Student: The target is the photosystem II protein PsbQ from Gloeobacterales: MRLPEALNREMFALMDRQLAVIDDATATEQALLDRYGENRQTLPNLTDLVAVREEGRENYRRLSNLLLTISGTLPEYATDAVRKLRQTAVFTGERIKTALFTVEEVKRNWRMP

The starting design is a 63-residue minibinder: MDRWLPYARTPEHRRLLERMRASGWPRRSPAIEEAFGRAFKTFVAAPGPAGPEIARRIERLLD

Backbone model:
């Protein structure tokens, strides 16, 4: 089934934002390791960044799997998958906001650009 | 240790918490206790692949 055009654009925009957050968390983790190392001072923020990255990867996979499922499903059977897609998109959007706040706070704590 | 015990839900969580306790990390300073405690809370809440990576990081710093 083909999604409404607006919903389809929204999903790909959301997935693009999710990839950007994963990249930002990964780059921040690498910078923290390179500049300050793995130690008791950096441990909490390194741990936060791993969690941000892996949650982002999981949420991206969930959205992409729902999109693939809907594409391969006849319209009369796709209603539950579309409902789940909308629910997952809302959840993912909220998690992205939290993730961005976390990455920004790590950058602030360690005075990174 | 009792502060963080309520977050431990699996044998793996409890095993790591016992290792943290045995290393004496809570007695070293309030800052060290907070750092390891925050990392432990993130570990127990982490999605699948993140958990083992976080646990290894904690364990490396205990020794």
């Amino acid at each position: 089934m083909r999604l409404p055009e607006a919903l389809n654009r929204e999903m790909f925009a959301l997935m693009d934002r999710q990839l950007a957050v994963i990249d930002d968390a990964t780059a921040t983790e690498q910078a923290l390791l390179d500049r300050y190392g793995e130690n008791r001072q950096t441990l909490p923020n390194l741990t936060d960044l791993v969690a941000v990255r892996e949650e982002g990867r999981e949420n991206y996979r969930r959205l992409s799997n729902l999109l693939l499922t809907i594409s391969g499903t006849l319209p009369e059977y796709a209603t539950d998958a579309v409902r789940k897609l909308r629910q997952t998109a809302v959840f993912t959007g909220e998690r992205i906001k939290t993730a961005l706040f976390t990455v920004e706070e790590v950058k602030r704590n360690w005075r990174m650009p | 240790m009792d502060r963080w015990l309520p977050y431990a839900r699996t044998p793996e969580h409890r095993r790591l918490l016992e290792r943290m306790r045995a290393s004496g990390w809570p007695r070293r300073s309030p800052a060290i206790e907070e750092a390891f405690g925050r990392a432990f809370k993130t570990f127990v809440a982490a999605p699948g692949p993140a958990g083992p990576e976080i646990a290894r990081r904690i364990e490396r710093l205990l020794d």

Where do they meet?

Tutor: All the structures here are computed, so every effect on binding is a prediction, not a measurement. The binder lays its second and third helices across a mostly helical site. Target Leu43, Pro44, Thr47 and Val50 form a largely nonpolar strip, covered by binder residues including Ala35, Phe36, Ala39, Ile54, Ile58 and Leu61. Charges surround it: binder Arg38 pairs with target Asp48, binder Arg57 with target Glu29 and Glu38, binder Arg60 with target Glu38, and binder Glu53 with target Arg53.

Student: Take that design as the parent, meaning the best so far. Is I54L a gain-of-affinity edit?

Tutor: No, it is predicted to reduce affinity. Binder Ile54, in helix 3, rests against target Thr47 and Val50. With leucine, the mutant has no reliable placement on the target. Leucine is the same size but branches farther from the backbone, so shape probably matters here. The parent stays.

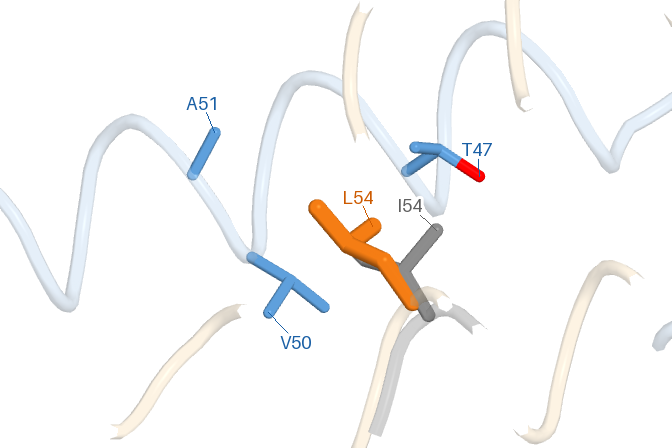
I54L is overlaid on the parent's pose by target Thr47, Val50 and Ala51, with the old side chain gray, the new one orange and target residues blue. The close-ups each come from a single predicted structure, whose polar contacts are dashed; the discussion ignores those that don't recur across predictions.

Student: Does A35R raise, lower or preserve binding?

Tutor: It raises predicted binding. Binder Ala35, in helix 2, touches only target Pro44. Arginine keeps that contact and reaches target Gln41, lying against it and hydrogen bonding to its backbone and side chain. Those added interactions plausibly explain the gain, and this mutant becomes the parent.

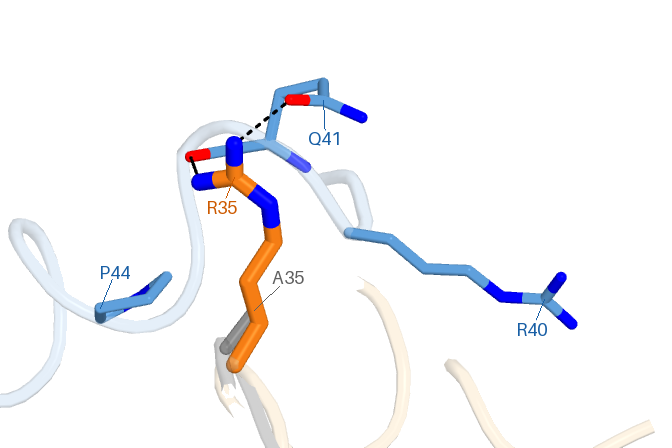
A35R is shown beside target Arg40, Gln41 and Pro44.

Student: Does F43Y impair binding?

Tutor: No, modeled binding is left about intact. Binder position 43 lies in helix 2, and neither ring makes lasting contact with the target, so the added hydroxyl apparently finds nothing to do there. The parent keeps phenylalanine.

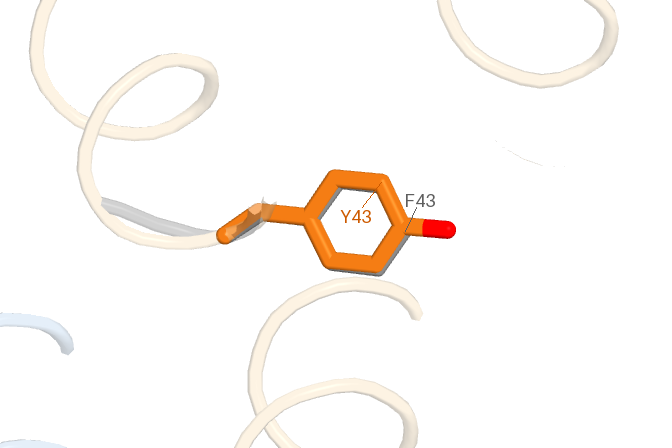
F43Y is shown with no target residue close enough to draw.

Student: How would you classify binding with R35A and I58L together: increased, decreased or unchanged?

Tutor: Greatly decreased, in the prediction. Binder Arg35 had engaged target Gln41 and Pro44, while binder Ile58, in helix 3, leaned on target Leu43. The mutant's docking is too uncertain to describe. Undoing the earlier gain probably costs something, and reshaping position 58 may add to it, but the shares cannot be separated. Neither edit is kept.

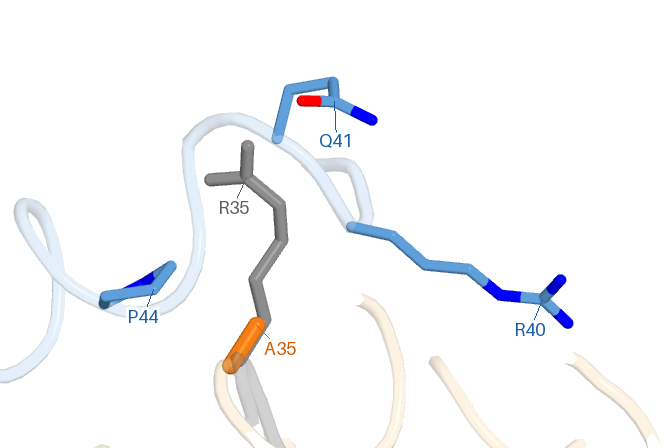
R35A is overlaid on the parent's pose near target Arg40, Gln41 and Pro44.

Student: Is L61Y a gain-of-affinity edit?

Tutor: No, computed affinity falls. Binder Leu61, near the end of helix 3, nestles against target Glu38, Asn39 and Leu43, and its backbone hydrogen bonds to target Arg40. No dependable complex emerges with tyrosine, whose larger, rigid ring may fit poorly against this target loop. Leucine stays.

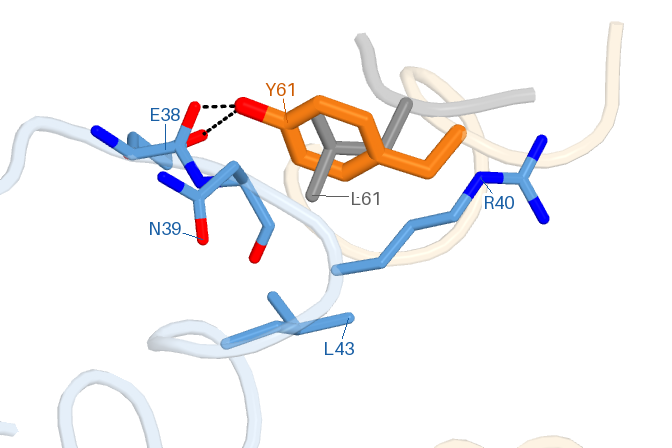
L61Y is shown with target Glu38, Asn39, Arg40 and Leu43.

Student: Tell me whether P26D raises, lowers or preserves binding.

Tutor: It is predicted to raise it. Neither proline nor aspartate at this binder loop position holds a contact with the target. Elsewhere, binder Pro49 now meets target Glu54, while binder Ile58 loses touch with target Leu43. The loop may settle differently, but the contacts give no clear explanation. This mutant is the new parent.

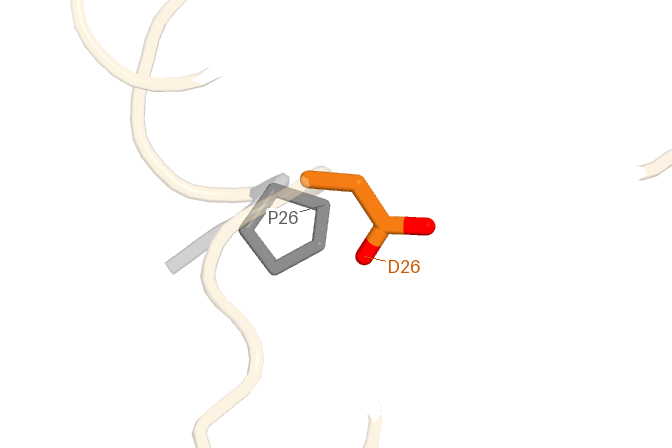
P26D is shown with no target residue within drawing range.

Student: Does V44A impair binding?

Tutor: No, expected binding stays about the same. Binder position 44, in helix 2, has no persistent target partner with either side chain. Binder Ile58 regains its contact with target Leu43, without evident benefit. The edit is not carried forward.

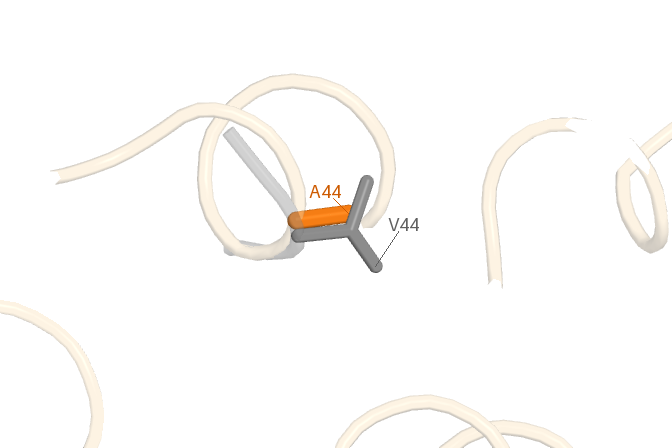
V44A is shown with no target residue near enough to include.

Student: With I54A, is binding increased, decreased or unchanged?

Tutor: Predicted binding is sharply decreased. Alanine removes most of the side chain that the binder sets against target Thr47 and Val50, and the mutant cannot be placed with confidence. Together with the leucine result, this suggests the spot needs both nonpolar bulk and a particular shape. The parent keeps Ile54.

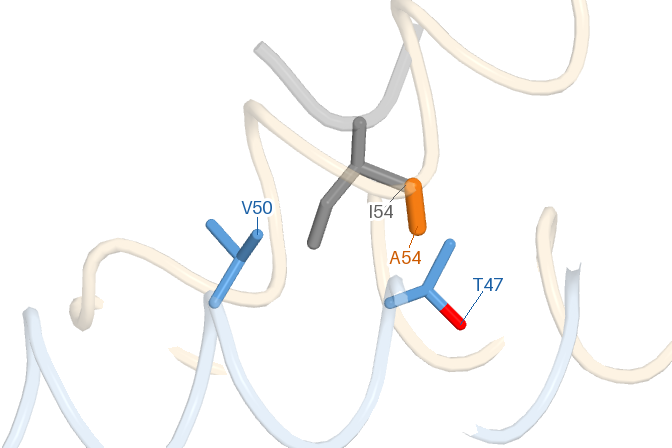
I54A is overlaid on the parent's pose against target Thr47 and Val50.

Student: Does R38I bring a gain in affinity?

Tutor: No, it brings a large predicted loss. Binder Arg38, in helix 2, lies along target Pro44 and forms a salt bridge with target Asp48. The mutant gives no trustworthy bound structure. Isoleucine offers nonpolar surface but lacks the reach and charge to pair with aspartate, which is the likely trouble. Arginine stays.

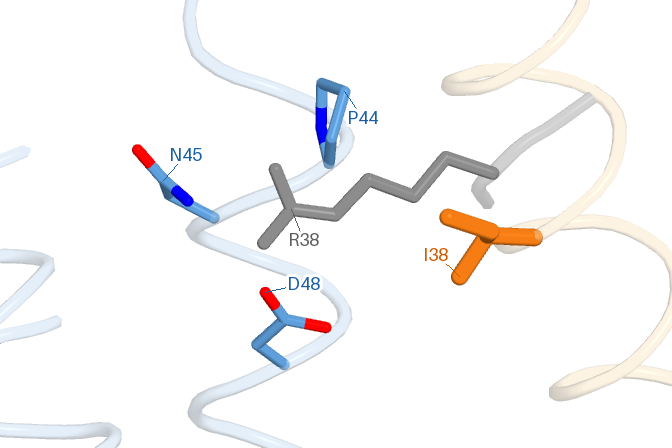
R38I is shown beside target Pro44, Asn45 and Asp48.

Student: Does I54P raise, lower or preserve binding?

Tutor: It lowers modeled binding severely. The parent's fit against target Thr47 and Val50 gives way to an uncertain placement. Proline cannot reproduce isoleucine's shape, and it lacks the backbone amide hydrogen that helices use for hydrogen bonding, so it may also distort helix 3. The edit is dropped.

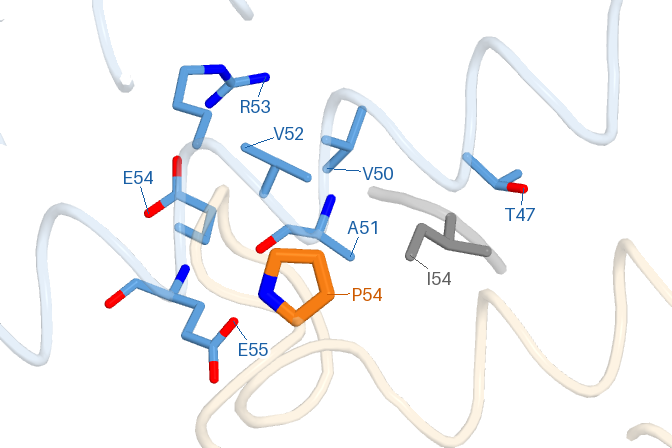
I54P is overlaid on the parent's pose, with target residues including Thr47, Val50 and Ala51.

Student: Is binding impaired by R28S?

Tutor: No, it is predicted to remain much as it was. Binder Arg28 sits in a loop near target Arg40, and serine removes that pairing of like charges without making a lasting contact itself. Binder Ile58 returns to target Leu43, while binder Pro49 leaves target Glu54. Perhaps the repulsion is weak, or these shifts cancel. The parent is unchanged.

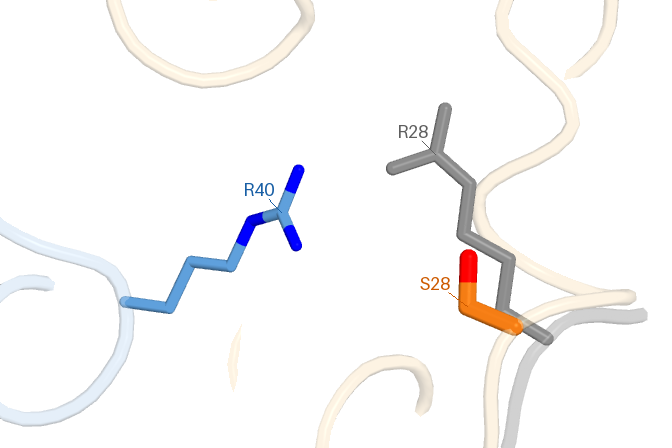
R28S is shown near target Arg40.

Student: Would you class binding after W25F as increased, decreased or unchanged?

Tutor: Increased, according to the prediction. Neither tryptophan nor phenylalanine at this binder loop position stays in contact with the target, so the contacts do not explain it. The smaller ring might suit the binder's own fold, but that is conjecture. Phe25 joins Asp26 and Arg35 in the new parent.

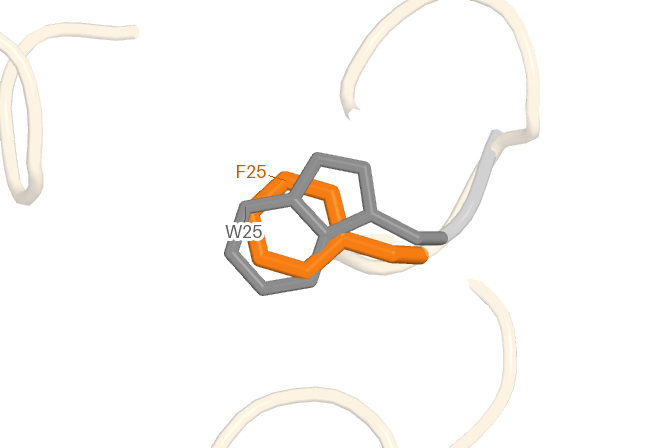
W25F is shown with no target residue close enough to appear.

Student: Is P49I a gain-of-affinity edit?

Tutor: No, computed affinity drops steeply. Binder Pro49, at the start of helix 3, touches target Glu54 in the parent, and the mutant has no well-defined bound position. Proline often suits the first turn of a helix, so the loss may reflect backbone geometry as well as that contact. Proline stays.

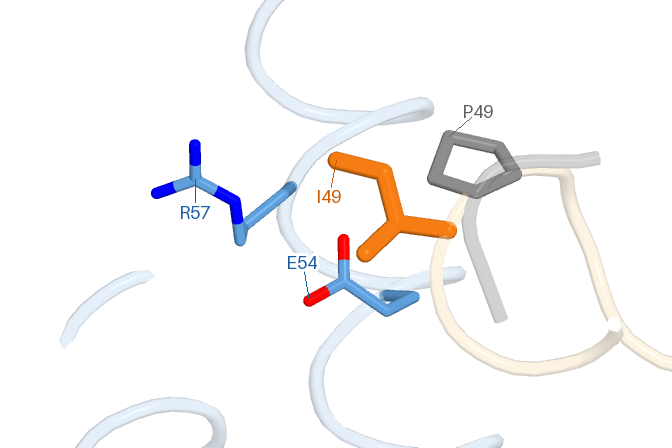
P49I is overlaid on the parent's pose near target Glu54 and Arg57.

Student: On the current parent, does V44A raise, lower or preserve binding?

Tutor: It roughly preserves predicted binding. Again, neither valine nor alanine at this helix 2 position engages the target consistently, so the binder seems indifferent to the trimming in both backgrounds. The parent retains Val44.

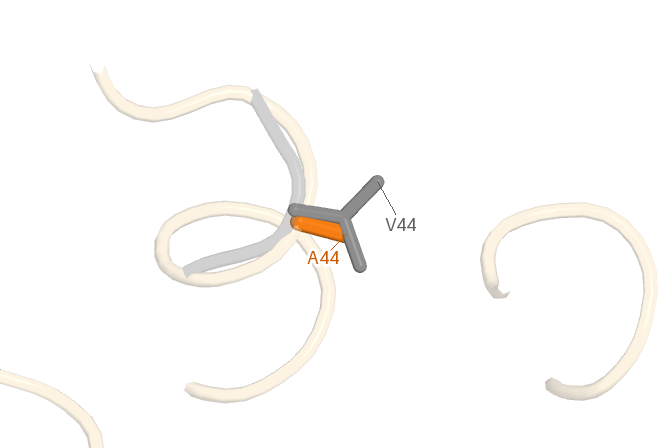
V44A is shown without target residues, none being close enough to draw.

Student: And does L61Y impair binding on this parent?

Tutor: Yes, modeled binding is badly impaired. Binder Leu61 still fits against target Glu38, Asn39 and Leu43, with its backbone bonded to target Arg40, and tyrosine again leaves the complex unresolved. Losses in two backgrounds strengthen the inference that this corner suits the smaller aliphatic side chain. Leucine is kept.

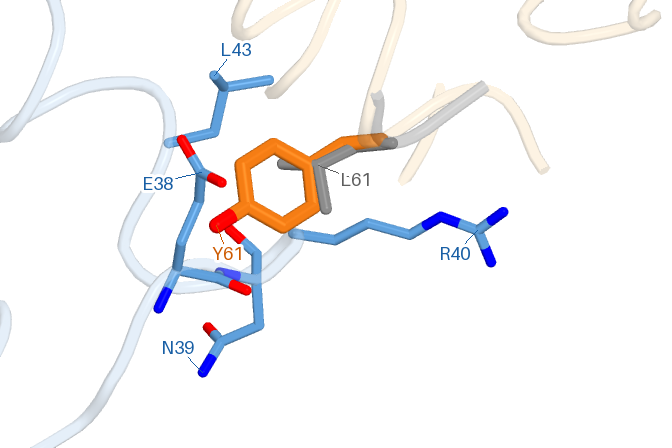
L61Y is overlaid on the parent's pose with target Glu38, Asn39, Arg40 and Leu43.

Student: Classify I32A with R35S: is binding increased, decreased or unchanged?

Tutor: Predicted binding is increased. Both edits lie in helix 2. Binder position 32 only grazes target Arg40, before and after. In this parent, binder Arg35 rests on target Gln41 and Pro44 without its earlier hydrogen bonds. Serine keeps the Pro44 contact, meets target Arg40 and hydrogen bonds to its backbone. Binder Arg28 also no longer sits close to that target arginine. Smaller side chains and less positive charge may ease the approach to the target loop, though neither edit can be credited alone. Both are kept.

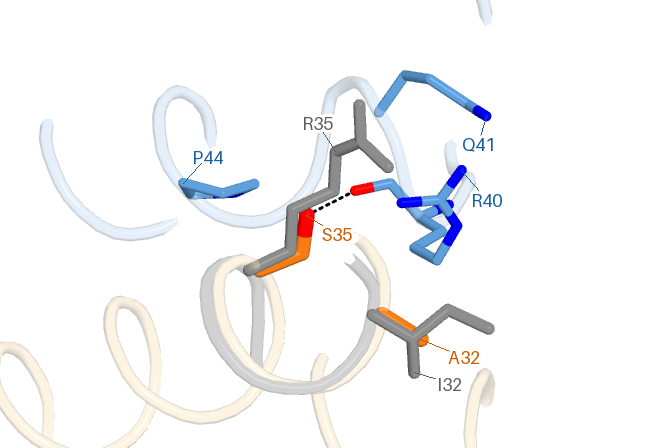
R35S and I32A are shown with target Arg40, Gln41 and Pro44.

Student: Which design is best overall?

Tutor: That last mutant, which is predicted to bind far better than the start, with a confidently modeled interface. It carries W25F, P26D, I32A and A35S: MDRWLPYARTPEHRRLLERMRASGFDRRSPAAEESFGRAFKTFVAAPGPAGPEIARRIERLLD

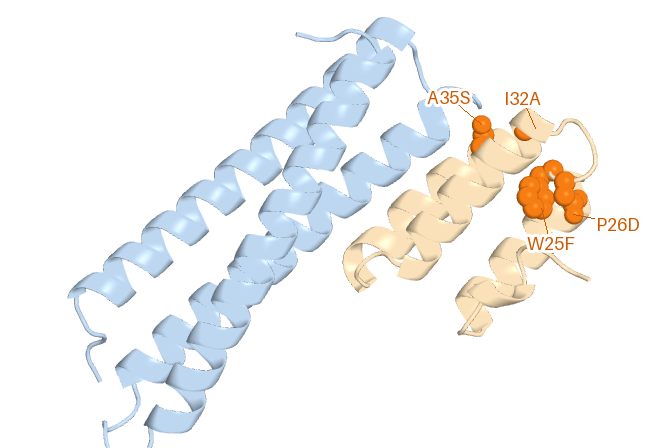
The final complex has the target in pale blue and the binder in pale orange, with side chains that differ from the start as orange spheres.

Student: So what does this target want from a binder?

Tutor: The predictions favor closely fitted aliphatic side chains on the nonpolar strip: isoleucine at binder position 54 against target Thr47 and Val50, and leucine at 61 between target Leu43 and the neighboring loop. They also favor arginine at binder position 38, paired with target Asp48, and proline at 49 to begin helix 3. Binder Thr42 keeps its hydrogen bond, and binder Glu53, Arg57 and Arg60 their salt bridges, though no mutant tests them.

At binder position 35, they favor a side chain that can hydrogen bond to the target backbone around Arg40 and Gln41, with serine doing best in the company of binder Ala32. Phe25 and Asp26 in the binder loop appear to help indirectly. The modeled results argue against shrinking, rebranching or putting proline at binder position 54, against isoleucine at 38 or 49, against tyrosine at 61, and against combining alanine at 35 with leucine at 58.